An exposed β-strand poses a double problem for a binder: its backbone needs precisely placed hydrogen-bond partners, while the greasy and charged side chains around it each need suitable company. The site here, on a DUF2007 domain-containing protein from Bacteroidota, combines such a strand with neighbouring helices, and the binder is a nanobody. All structures are modelled, so read every effect on binding as a prediction and none as a measurement.

The target sequence is: MGIRNSLKTVFVSTFIHEVHLARTKLASKGIDSFIVDENLNSIIGTAFIEGYKLNVDSADFEQARTILSLYKT

The starting nanobody is: QVQLVESGGGLVQAGDSLRLSCAASGRTDGITNMAWFRQAPGKEREFVAAITWSSGSTYYADSVRGRFTISKDNAKNTVNLRMNSLKSEDTAIYYCAATGIIMSGGYAIQSLYDYWGQGTQVTVSS

Predicted starting complex, target first:
């Protein structure tokens, strides 16, 4: 079965509030995004803390990265 | 697709210096961060140093701070690791890694790096 909704990590931060801010910025531009915490991710079944990841549809990755790059100082 | 090729490894004596280079090729315009990791015999791969491509900001593992210097050459898409005051504990395979993920912290997390070189052996004898 092919990938119908593939996700790709565009941003990572060790601070959850930065990930929420990034999600809000993407939402303001019409891009849906999803926060993934290794401790809350059921896909792997292991609890690793590697930072908080912000994922987008792979089709939105380049646009999302461009938007978030403009907000980083 | 990004390809990374390390060079500069070898056999040196404790106290010596060595410079590793990592050349990036392919679609390098998306790289945001590059790093060096190392794996000693019988140990897990560990972070050594990272550099943020846009700002040139650098980050070091405590075990190498003050002895190693990571730098970049934008014109050649190359990252270097100058290793001074080498110790036998620095013996390892050194890997170059790169990512396109925008990072605010987490530079030592190897799962965030998408592209890896084959590694270059550094051996420090007494």
């Amino acid at each position: 079965m092919g990938i119908r909704n593939s996700l790709k990590t565009v941003f990572v931060s060790t601070f959850i509030h930065e990930v929420h801010l990034a999600r809000t910025k993407l939402a303001s531009k019409g891009i849906d995004s999803f926060i993934v915490d290794e401790n809350l991710n059921s896909i792997i079944g292991t609890a690793f803390i590697e930072g908080y990841k912000l994922n987008v549809d792979s089709a939105d990755f380049e646009q999302a990265r461009t938007i978030l790059s403009l907000y980083k100082t | 697709q990004v390809q990374l090729v390390e060079s500069g490894g070898g056999l040196v004596q404790a106290g010596d210096s060595l410079r590793l280079s990592c050349a990036a090729s392919g679609r390098t315009d998306g790289i945001t961060n590059m790093a060096w990791f190392r794996q000693a015999p019988g140990k897990e791969r560990e972070f050594v140093a990272a550099i943020t491509w846009s700002s040139g900001s650098t980050y070091y593992a405590d075990s190498v701070r003050g002895r190693f210097t990571i730098s970049k050459d934008n014109a050649k898409n190359t990252v270097n690791l100058r290793m001074n005051s080498l110790k036998s504990e620095d013996t390892a395979i050194y890997y170059c890694a790169a990512t396109g993920i925008i990072m605010s912290g987490g530079y030592a997390i190897q799962s965030l790096y998408d592209y890896w070189g084959q590694g270059t052996q550094v051996t420090v004898s007494s």

Numbering runs sequentially along each chain, without an antibody scheme. The binder works mainly through CDR3, where I102 and S104 pair their backbones with target V10, V12 and T14. Binder I101 and L112 cover the strand's side chains, I102 reaches the helix carrying target R65, and I109 rests against target E50. This design is the current lead until a variant beats it.

The I101M variant's predicted affinity sinks below that of the current lead. Isoleucine lies against target T9, F11 and V12, whereas methionine picks up V10 and loses F11. A flexible, unbranched chain may fit this strand surface less snugly.

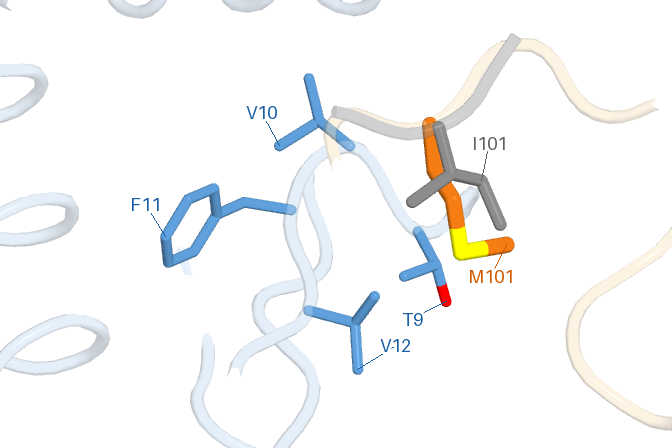
I101M beside target T9, V10, F11 and V12, with the old side chain gray, the new one orange and the target's residues blue. The close-ups each come from a single predicted structure, whose polar contacts are dashed; some don't hold up in repeat predictions, and the text doesn't count them.

Adding L112F to the binder should make binding little different. The ring keeps leucine's contact with target V12 and extends to G51 and K53, while binder S111 gains a backbone hydrogen bond to K53. There seems to be room for a larger hydrophobe, but no reward for it.

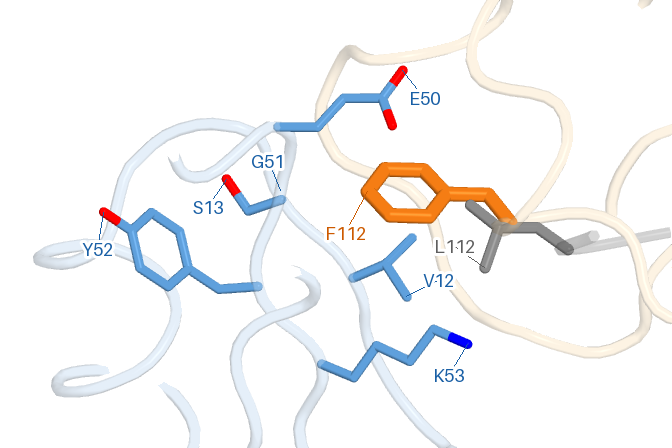
L112F with target V12, G51 and K53.

Introducing S104K leaves the predicted affinity about unchanged. Lysine preserves the backbone pairing and the contacts with target F11 and S13, and trades serine's hydrogen bond to E18 for one to T73. The exchange appears to be roughly even.

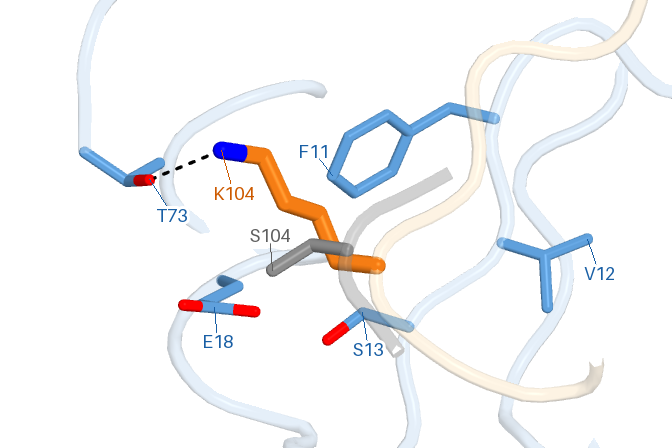
S104K with target F11, S13, E18 and T73.

Where M103Q, S111K and L112W are made together, the modelled affinity slips. Q103 settles against target V12, K111 hydrogen-bonds to the backbone of N39, and W112 spans V12 and S13. The binder also shifts, bringing its Y107 onto target T14 and drawing its S104 away from S13. That rearrangement may cost more than the new contacts return, though no single replacement can be blamed.

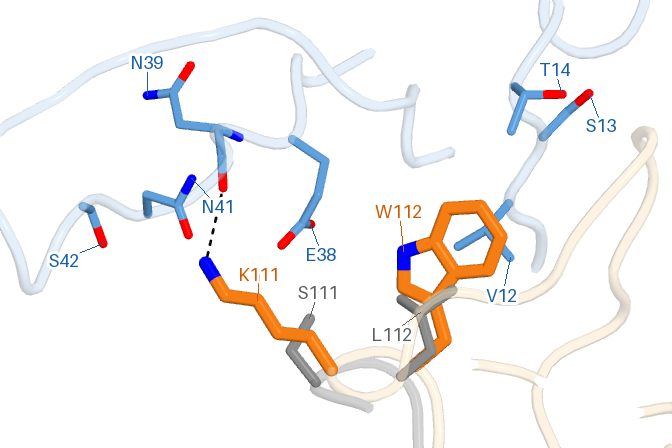
L112W and S111K with target V12, S13 and N39.

The variant with G30E, I101S and L112I probably stays level with the current lead in affinity. E30, in CDR1, keeps a backbone hydrogen bond to target R65 but brings its charge near target E62. S101 gives up F11 and V12 while hydrogen-bonding to the T9 backbone, and I112 touches both V12 and K53. Binder G100, I109 and S111 also gain contacts, so gains and losses may cancel.

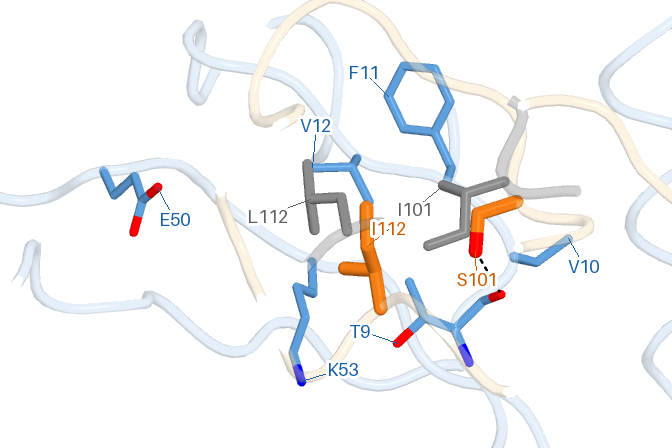
I101S and L112I with target T9, F11, V12 and K53.

Adding S104G is expected to make binding weaker. The backbone pairing survives, but the hydrogen bond to target E18 and the contacts with F11 and S13 go with the side chain. Since lysine is tolerated without the E18 bond, the likelier costs are the lost packing and glycine's extra flexibility.

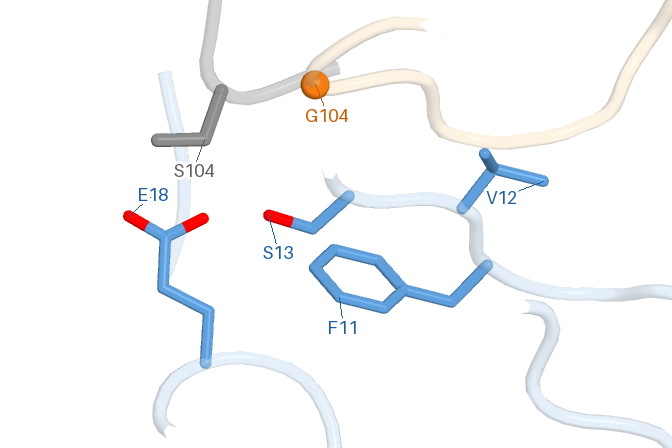
S104G with target F11, S13 and E18.

Introducing I101T increases the predicted affinity, and this variant becomes the current lead. Threonine is β-branched like isoleucine and stays against target T9 and F11, while adding a hydrogen bond to the T9 backbone. Binder L112 now reaches T9 too. Threonine plausibly combines the polar bond seen with serine and much of isoleucine's fit.

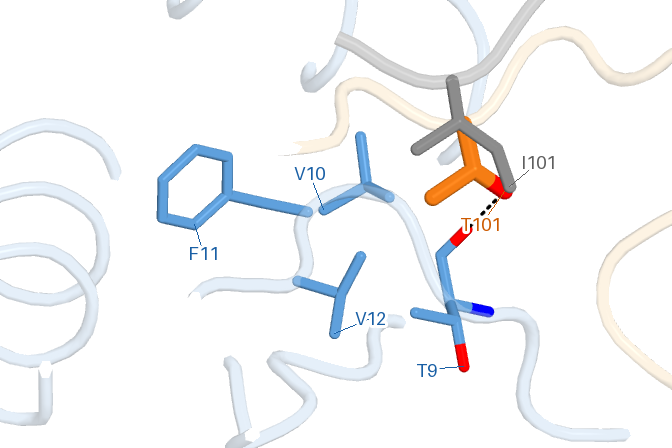
I101T with target T9, F11 and V12.

Where L112D is made, the computed affinity falls steeply. Aspartate forms a salt bridge with target K53 but abandons leucine's contacts with T9 and V12. An exposed ion pair is apparently poor compensation for uncovering that surface, particularly as phenylalanine, which keeps V12 covered, is tolerated.

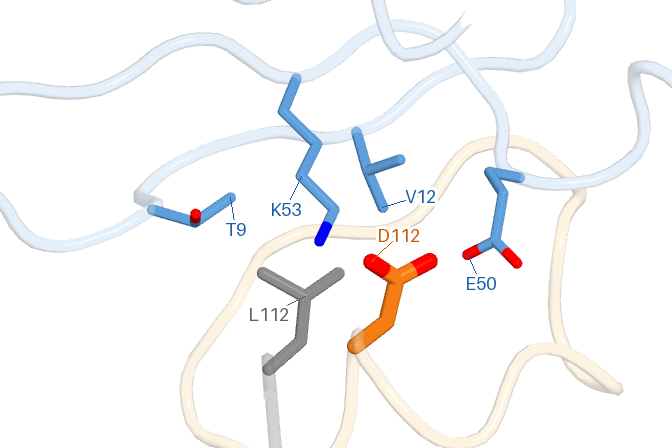
L112D with target T9, V12 and K53.

The I109T variant's affinity probably stays level with the current lead. The shorter side chain only grazes target E50, and binder S104 loses its contact with F11. Isoleucine's contact with the acidic E50 seems to contribute little.

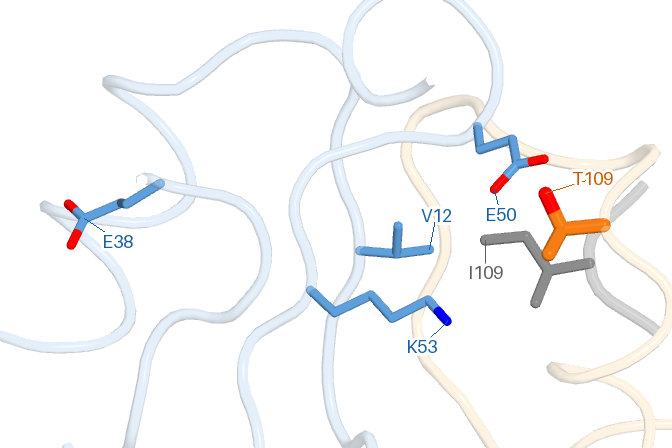
I109T with target E38, E50 and K53.

Adding G106L should make binding tighter, and it is carried forward with T101. Glycine hardly reaches target T14 and E50, whereas leucine lies across V12, S13, T14, L40 and I49. The binder repositions: its T101 gains V12, its I109 moves from E50 to L40, and its L112 leaves T9. Covering a largely nonpolar patch that glycine left open is the likely benefit.

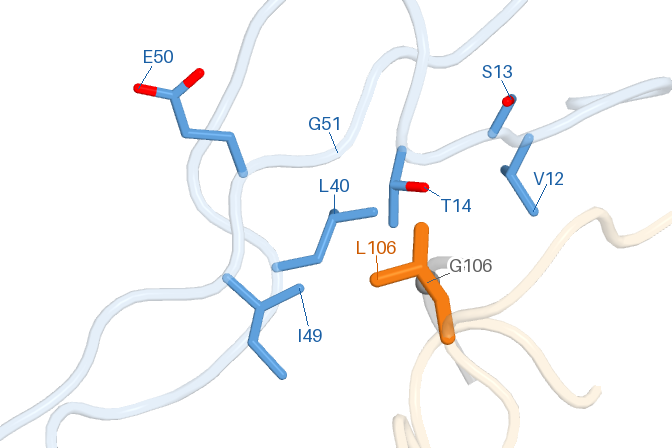
G106L with target V12, S13, T14, L40 and I49.

Introducing D29W leaves the modelled affinity essentially unchanged. Aspartate and tryptophan alike only brush target R65, so this CDR1 position is probably too peripheral for charge or size to matter much.

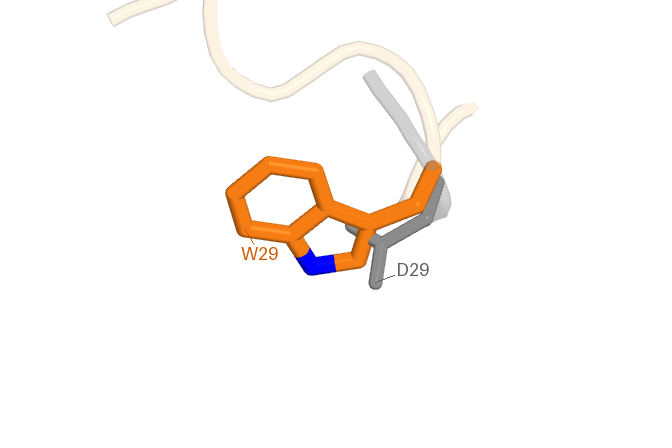
D29W, with no target residue close enough to be drawn.

Where T101N is made, the predicted affinity drops sharply. Threonine bonds to the target T9 backbone and nestles against T9, F11 and V12, but the asparagine variant yields no reliable bound arrangement, so its contacts cannot explain the result. One possibility is that an amide, lacking the β-branch and methyl group, suits this surface poorly.

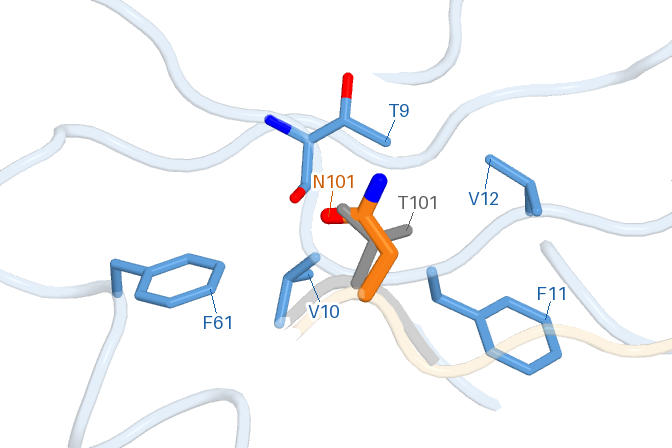
T101N with target T9, F11 and V12.

The variant with D29S, L106Q and I109L probably sinks far below the current lead in affinity. S29 remains marginal to target R65. Q106 keeps V12 but exchanges S13, T14, L40 and I49 for E50 and G51, while L109 moves from L40 and N41 to I49 and E50. Binder L112 gains K53. Losing leucine's nonpolar coverage at 106 is a reasonable suspect, though that replacement is not tested alone.

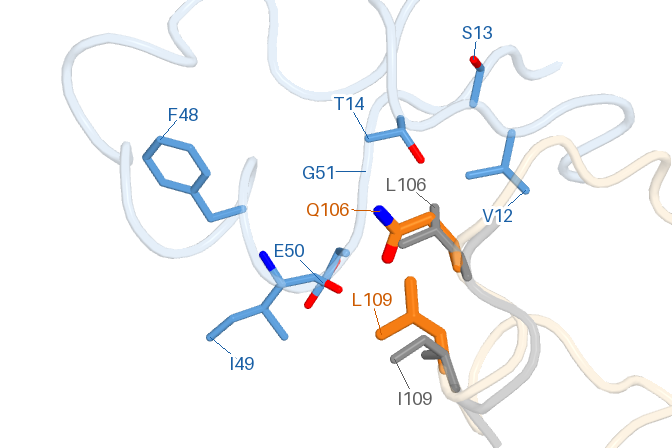
L106Q and I109L with target V12, T14, I49, E50 and G51.

Adding G100N, T101I and I109R together should make binding tighter, and this variant takes over as the current lead. N100 rests against target F61, which glycine scarcely reached. I101 gives up the hydrogen bond to T9 but still covers T9, F11 and V12. R109 leaves L40 and N41 to form salt bridges with E38 and E50, and binder L106 trades I49 for E50. Arginine is a natural partner for that acidic pair, but the credit belongs to the set. Threonine beat isoleucine earlier, so the reversion need not itself be helping.

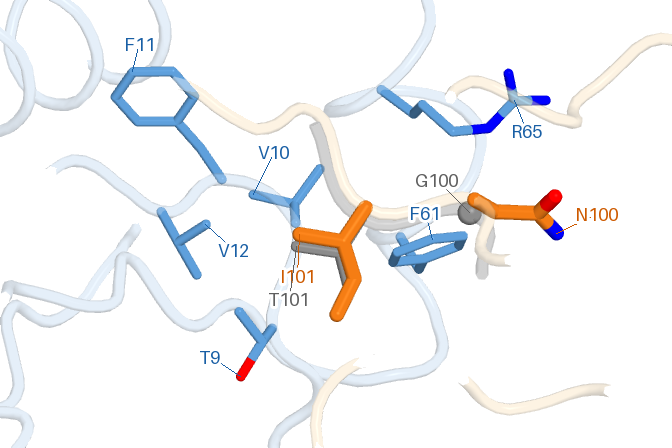
T101I and G100N with target T9, F11, V12 and F61.

Introducing S55G, N100S and D114Q greatly decreases the predicted affinity. Position 55, in CDR2, has no lasting contact before or after. S100 loses asparagine's hold on target F61, and Q114 only skims that ring. These modest contact changes do not fully explain so large a loss, and effects on the binder's own loop structure may contribute.

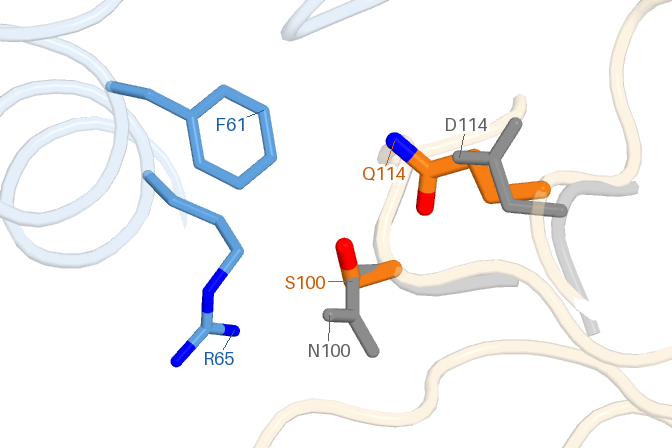
N100S and D114Q with target F61 and R65.

Where I102W, S104N and L112Q are made, the computed affinity falls a long way. The backbone pairing holds, and W102 hydrogen-bonds to the backbone of target R65, but it trades L68 for S69. N104 keeps the bond to E18 and loses F11, while Q112 largely lets go of V12. Each replacement gives up a hydrophobic contact, which may be the common cause, though their shares cannot be separated.

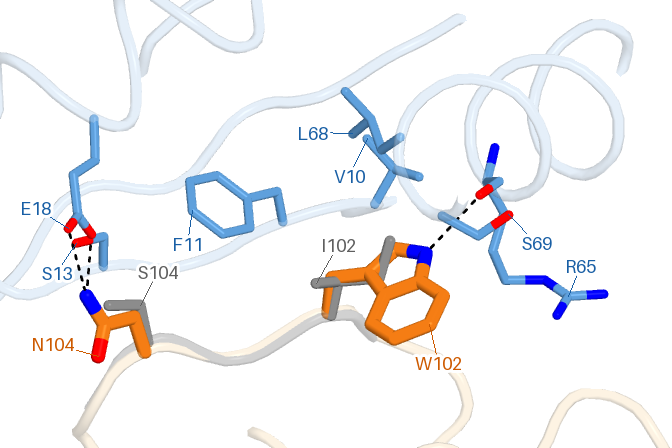
I102W and S104N with target F11, E18, R65, L68 and S69.

The best design overall carries G100N, G106L and I109R, with isoleucine restored at 101. It is predicted to bind far better than the starting nanobody, and its interface is modelled with confidence.

Its sequence is: QVQLVESGGGLVQAGDSLRLSCAASGRTDGITNMAWFRQAPGKEREFVAAITWSSGSTYYADSVRGRFTISKDNAKNTVNLRMNSLKSEDTAIYYCAATNIIMSGLYARQSLYDYWGQGTQVTVSS

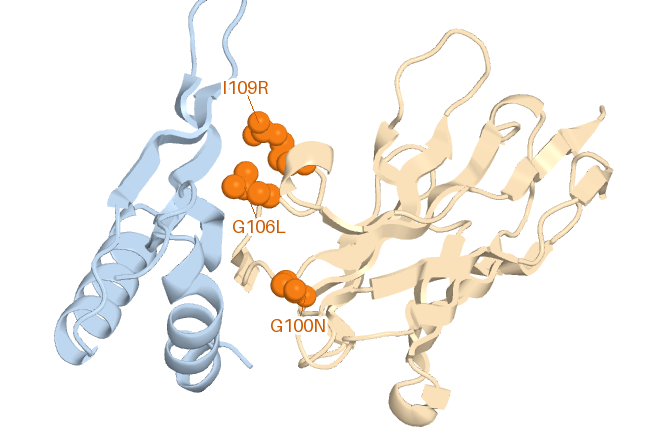
The final complex, with the target pale blue, the binder pale orange and the side chains that differ from the start shown as orange spheres.

For this target, the predictions favor a CDR3 that pairs its backbone with target V10, V12 and T14 through binder positions 102 and 104, then covers the surface on either side. Position 101 does best with a β-branched residue, threonine or isoleucine, against target T9 and F11. Isoleucine at 102 bridges F11 and the helix around L68, though its only alternative comes in a combination. Position 104 benefits from a side chain, with serine and lysine both serving. Leucine at 106 and a hydrophobe at 112 cover target V12 and its surroundings. Arginine at 109, facing target E38 and E50, and asparagine at 100, against F61, are favored as part of a set.

The predictions argue against methionine or asparagine at 101, glycine at 104 and aspartate at 112, and less conclusively against glutamine at 106 or 112. Extra bulk at 29 brings no evident gain. Charge pairing looks most promising where it leaves the nonpolar cover over the strand intact.